The target was a bacterial protein containing a DUF4258 domain. Its binding site combined a largely basic helical patch, hydrophobic strand residues and acid-rich loops. The binder was an antibody Fv.

Target sequence: MTAKQWPAWWAWELELSPHLAKRMVDRGFTEVELRRMLEYAQGHESDVVEGRFVVAVRHAGRPWEVIVEPDGERRLLVVVTAYPVERDTP

Starting binder: VH: EVQLLESGGGLVQPGGSLRLSCAASGFSLSIRESSWVRQAPGKGLEWVSAISDSSGSTYYADSVKGRFTISRDNSKNTLYLQMNSLRAEDTAVYYCAKSVLRYTGFGFWGQGTLVTVSS VL: DIVMTQSPDSLAVSLGERATINCKSSQSLYNSDLFENLLAWYQQKPGQPPKLLIYWADTRESGVPDRFSGSGSGTDFTLTISSLQAEDVAVYYCQQTLQYPYTFGQGTKVEIK

All structures and outcomes below were computed, not measured. The prefixes H: and L: mark the binder's heavy and light chains, unprefixed residues belong to the target, and numbering is sequential along each chain. Each mutant was built on and compared with the current lead, initially the starting binder.

## Mutant 1

L:F35→Y added a hydroxyl to a CDR-L1 ring that lay against D26 and R27 and whose backbone bonded to R23. The binder was predicted to bind about as before, and the change was not kept. Tyrosine preserved these contacts and added a hydrogen bond to the D26 backbone, which perhaps only replaced one to water.

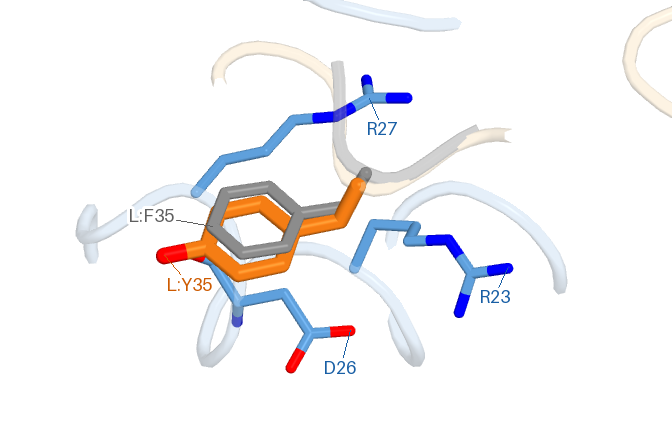
L:F35→Y beside R23, D26 and R27, with the old side chain gray, the new one orange and target residues blue. Each close-up shows one of several predicted models, with close polar atoms joined by dashes; some don't hold up in repeat predictions, and the text doesn't count them.

## Mutant 2

H:I31→Y, H:L101→M and L:L34→E replaced three aliphatic residues, which had touched E45, the I67/T81 pair and Y83, respectively. In their presence, predicted binding appeared greatly diminished. No reliable pose emerged. Added bulk or a charge beside Y83 may have interfered, but the effects could not be separated.

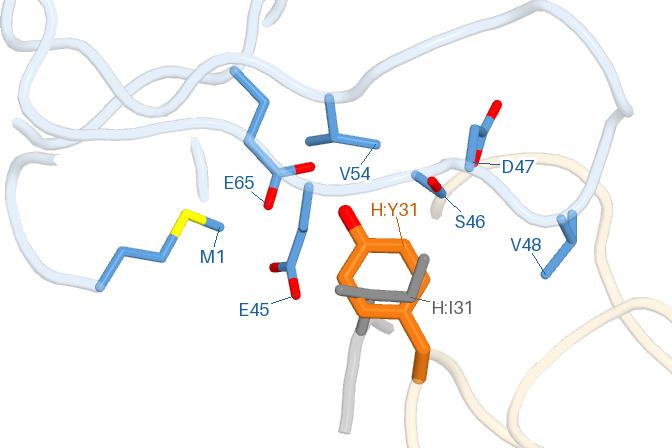
H:I31→Y near E45, D47 and V48.

## Mutant 3

L:W56→S removed a CDR-L2 ring resting on H19 and Y83, while L:Q99→Y and L:Y100→T altered CDR-L3 residues without lasting target contacts. This mutant was expected to bind less avidly than the current lead. Its placement was uncertain, and the missing ring was a plausible but unisolated cause.

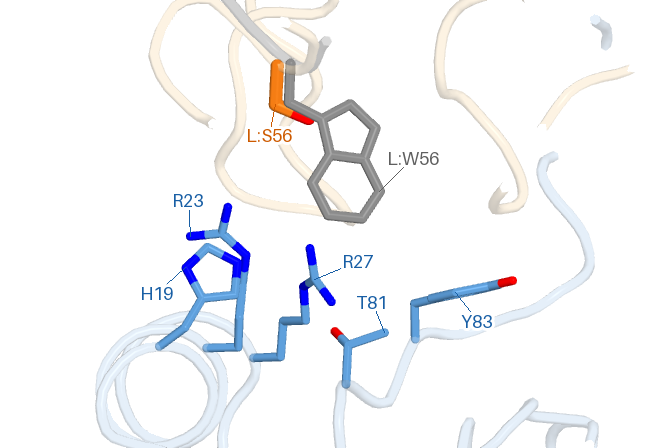
L:W56→S near H19 and Y83.

## Mutant 4

H:R32→Y and L:D33→R altered residues that formed salt bridges, the first with D47 and E65, the second with R62 while lying near the like-charged E86. The predicted interface was far worse than that of the current lead. The complex could not be modelled with confidence. Tyrosine lacks the charge to pair with the acids, and arginine would be expected to repel R62.

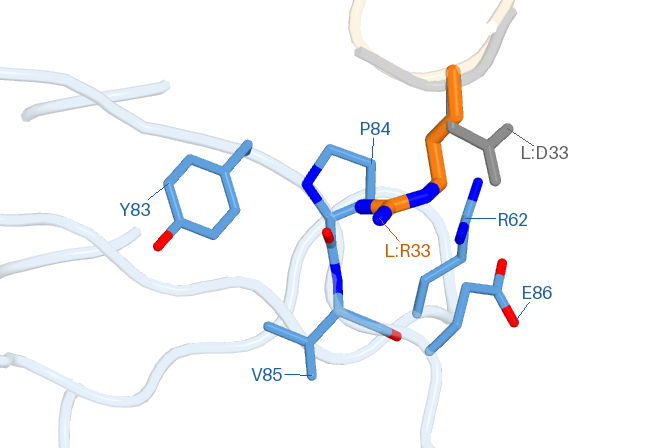
L:D33→R, superposed on the earlier pose, near R62 and E86.

## Mutant 5

H:Y103→T replaced a residue grazing E86, L:F35→Y modified the ring against D26 and R27, and L:Y100→L altered a position without stable target contact. Computed binding was much weaker than that of the current lead, with no dependable pose. Since L:F35→Y alone had been neutral, the two lost tyrosines were likelier causes, perhaps because they supported the CDR3 loops.

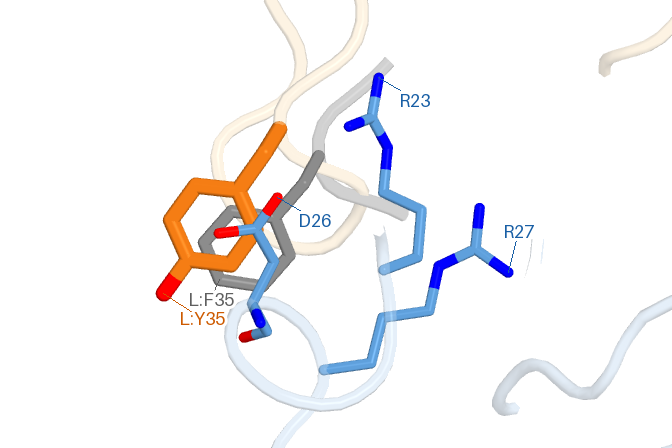
L:F35→Y, superposed on the earlier pose, beside R23, D26 and R27.

## Mutant 6

L:L34→M altered a CDR-L1 residue that packed against Y83 and bonded to R27 through its backbone. The change was expected to strengthen the complex, and this mutant became the current lead. Methionine kept both contacts; elsewhere, H:R32 reached V48 and H:R102 lost its salt bridge to E65. The contacts did not clearly explain the gain, although a flexible, unbranched chain may have fitted Y83 better.

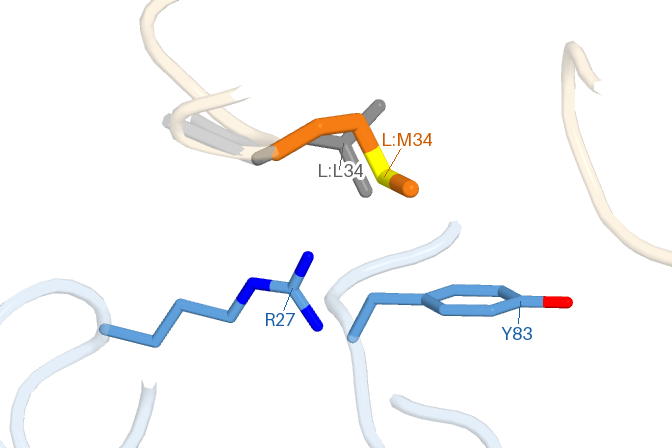
L:L34→M beside R27 and Y83.

## Mutant 7

H:F27→H placed a smaller, more polar ring at a CDR-H1 position touching V48. The binder was predicted to bind much as before, so the lead stood. Histidine still met V48, and H:I31 gained contact with D47. Either ring apparently covered this edge of the valine adequately.

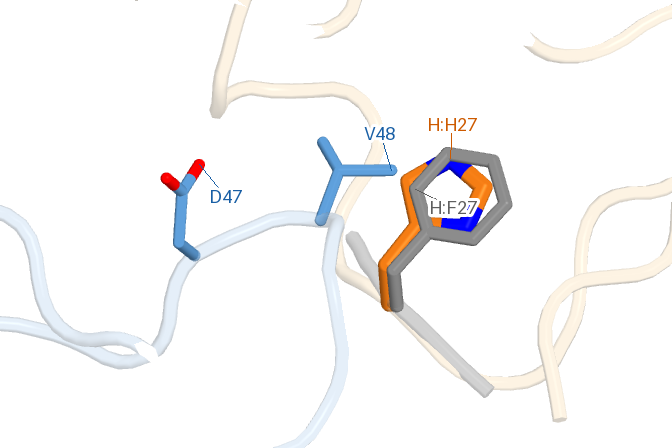
H:F27→H near D47 and V48.

## Mutant 8

H:F27→H, at the V48 contact, was paired with H:R102→Q in CDR-H3, where arginine lay along Y83 and V85 and hydrogen-bonded to Y83 and the P84 backbone. With both present, predicted binding appeared enhanced, and both passed into the new lead. The two residues kept their contacts. Because histidine alone had been neutral, glutamine probably supplied the gain, alone or jointly with it. Having lost its bridge to E65, arginine may have carried an unneeded charge.

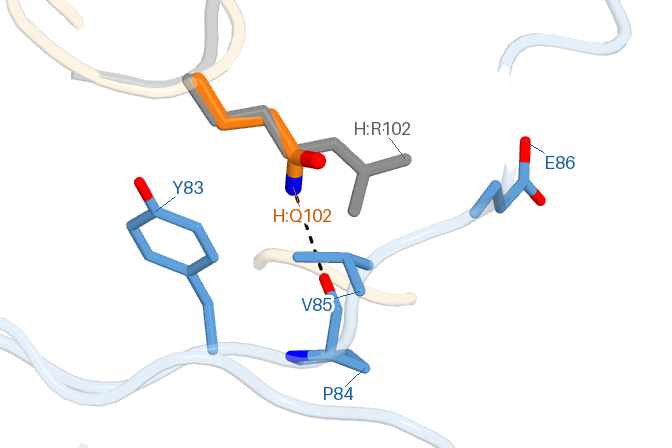
H:R102→Q beside Y83, P84, V85 and E86.

## Mutant 9

H:S99→I enlarged a CDR-H3 residue that only brushed V48. The mutant was expected to bind about as avidly as the current lead and was not retained. Isoleucine remained just as peripheral, so its extra hydrophobic surface probably went unused.

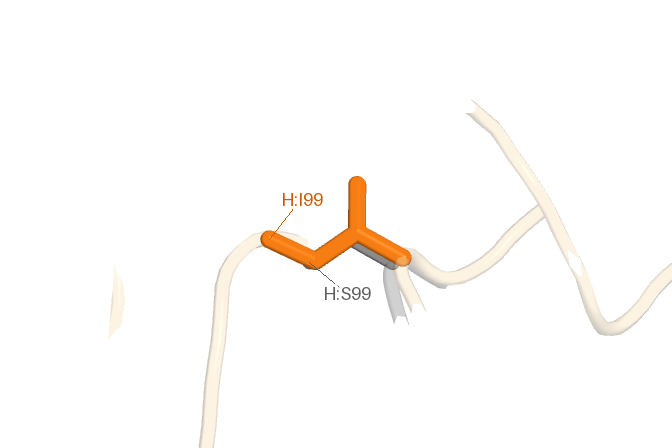
H:S99→I, with no target residue close enough to be drawn.

## Mutant 10

H:S52→F enlarged a CDR-H2 residue lacking steady contact, H:F108→W enlarged the ring against V48 and V49, and L:F35→G removed the ring against D26 and R27. The modelled interface was far worse than that of the current lead. The binder shifted, with H:F52 meeting E86 and R87, H:W108 touching only V48, and L:G35 making just a backbone bond to R23. The new packing apparently did not offset losses at both the valines and the helical patch.

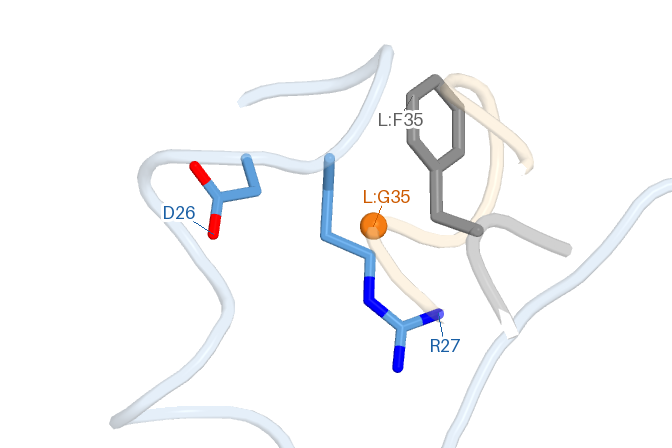
L:F35→G near D26 and R27.

## Mutant 11

L:W56→R exchanged the ring against H19 and Y83 for a flexible cation. Predicted binding was far weaker than that of the current lead, and no convincing pose was found. Together with the serine in mutant 3, this suggested a need for a broad aromatic surface. The nearby R27 may also have repelled arginine.

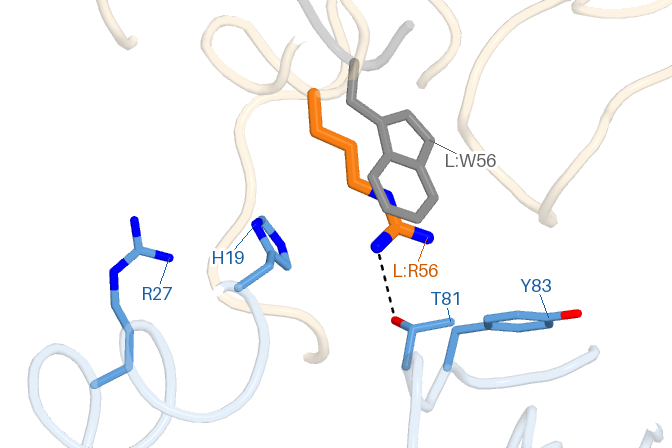
L:W56→R near H19, R27 and Y83.

## Mutant 12

H:I31→T, H:L101→F and H:F108→Q altered residues touching E45/D47, I67/T81 and V48/V49, respectively. Together they were expected to weaken the complex. H:F101 additionally reached R52 and Y83, but H:T31 lost D47 and H:Q108 scarcely reached V48. Reduced nonpolar cover over the D47–V49 loop may have outweighed the added contacts.

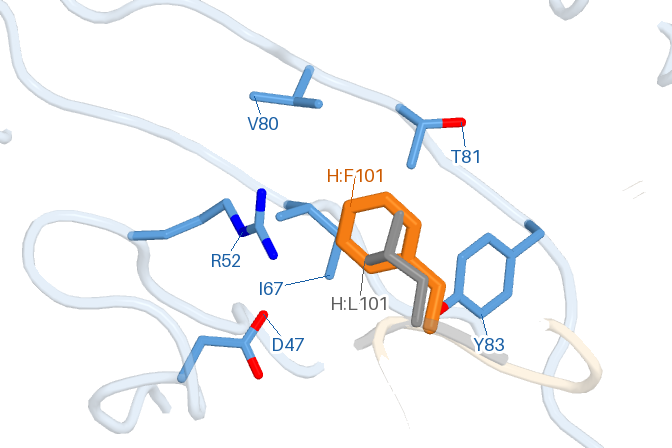
H:L101→F among R52, I67, T81 and Y83.

## Mutant 13

H:D53→N in CDR-H2 and H:F106→A in CDR-H3, both at positions without persistent target contact, accompanied L:F35→Y against D26 and R27. The binder was now predicted to bind more readily, and all three changes entered the new lead. L:Y35 touched only R27, and the other two stayed out of contact, leaving the gain unexplained. Removing a negative charge near an acid-rich surface, or reshaping CDR-H3, might have helped.

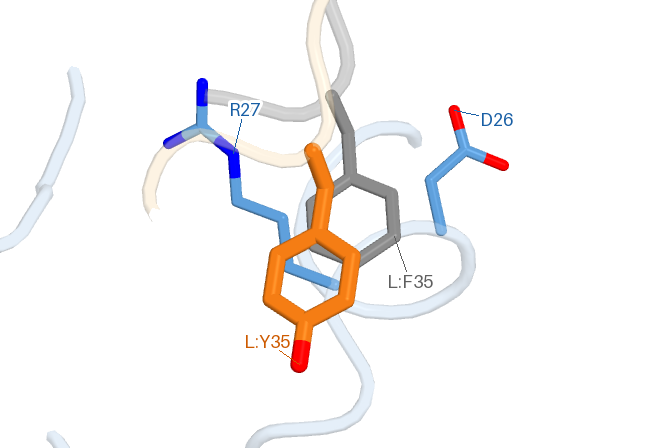
L:F35→Y near D26 and R27.

## Mutant 14

H:H27→F and H:Q102→R restored the original residues at V48 and along Y83–V85, while H:S55→G removed a CDR-H2 serine bonded to D88 through side chain and backbone. In their presence, computed binding appeared sharply diminished. The restored residues kept their contacts, but H:G55 lost D88, and the L:D58 salt bridge to R23 disappeared. These losses and the return of arginine could each have contributed.

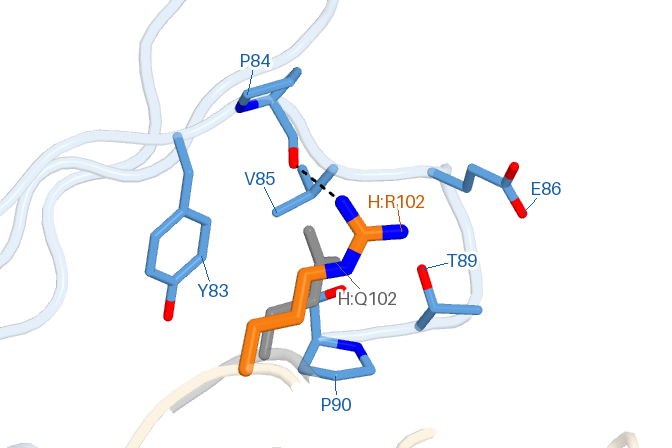
H:Q102→R beside Y83, P84, V85 and E86.

## Mutant 15

H:S54→Y enlarged a residue at the fringe of D88, L:E36→D shortened an acid bridging R23 and R27, and L:T59→D replaced a residue touching H19 and hydrogen-bonded to R23. The mutant was expected to bind far less avidly than the current lead. H:Y54 met P63, V85 and E86, and L:D59 paired with K22, but L:D36 reached only R27. Both light-chain changes gave up R23, a possible cause that the new contacts did not appear to offset.

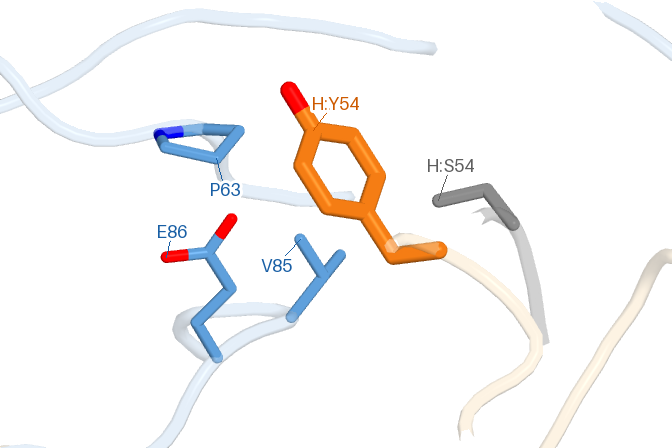
H:S54→Y near P63, V85 and E86, with the earlier binder superposed on the new pose.

## Mutant 16

H:F108→L replaced the CDR-H3 ring covering V48 and V49 with a smaller aliphatic group. The predicted interface was far worse than that of the current lead. Leucine made no lasting contact, and H:R32 also lost V48, although H:V100 reached V49. As tryptophan and glutamine had also lost V49, phenylalanine's shape seemed to matter beyond hydrophobicity alone.

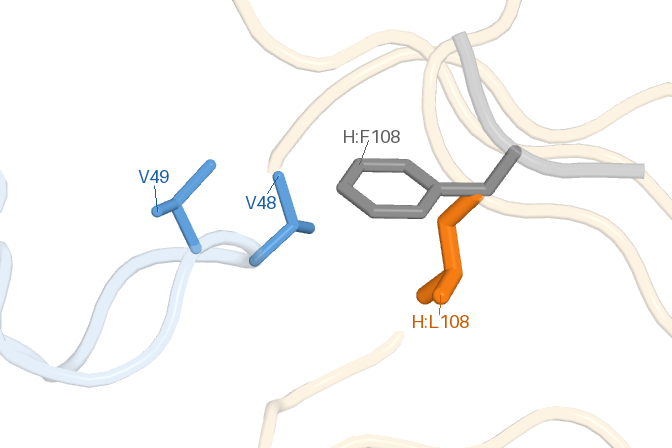
H:F108→L near V48 and V49.

## Final design and target preferences

Mutant 13 was the best design, carrying H:F27→H, H:D53→N, H:R102→Q, H:F106→A, L:L34→M and L:F35→Y. It was predicted to bind far better than the starting binder, with moderate confidence in the modelled interface.

Final binder: VH: EVQLLESGGGLVQPGGSLRLSCAASGHSLSIRESSWVRQAPGKGLEWVSAISNSSGSTYYADSVKGRFTISRDNSKNTLYLQMNSLRAEDTAVYYCAKSVLQYTGAGFWGQGTLVTVSS VL: DIVMTQSPDSLAVSLGERATINCKSSQSLYNSDMYENLLAWYQQKPGQPPKLLIYWADTRESGVPDRFSGSGSGTDFTLTISSLQAEDVAVYYCQQTLQYPYTFGQGTKVEIK

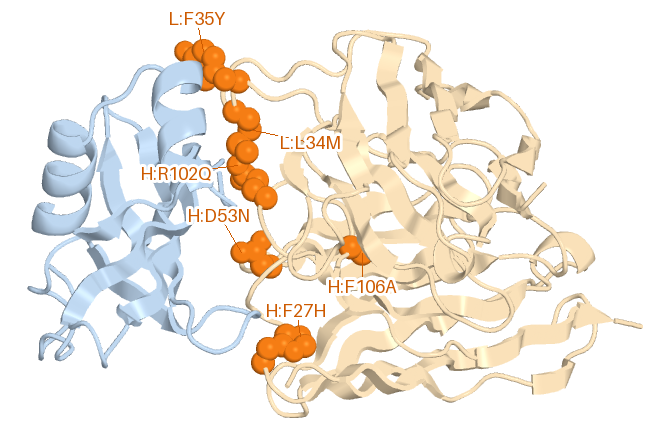
The final complex, with the target pale blue, the binder pale orange and side chains differing from the start shown as orange spheres.

The predictions favored nonpolar cover over two regions. Around Y83, they preferred tryptophan at L:56 and methionine at L:34, with neutral glutamine at H:102 running along Y83–V85 and leucine at H:101 against I67 and T81. At V48 and V49, they preferred phenylalanine at H:108, supported by H:I31 and either tested ring at H:27. Single changes gave the clearest evidence for L:56, L:34 and H:108.

Around these regions, the favored design matched the target's polar groups: H:R32 with D47 and E65, L:D33 with R62, L:E36 with R23 and R27, L:D58 and L:T59 with R23, and H:S55 with D88. An aromatic ring at L:35 covered R27. Support for these pairings came mainly from the models and from combined changes.

The predictions argued against removing the rings at L:56 or H:108 and, less directly, against shortening L:E36, disrupting the charge pairs, or adding bulk in CDR-H2 at the expense of established contacts.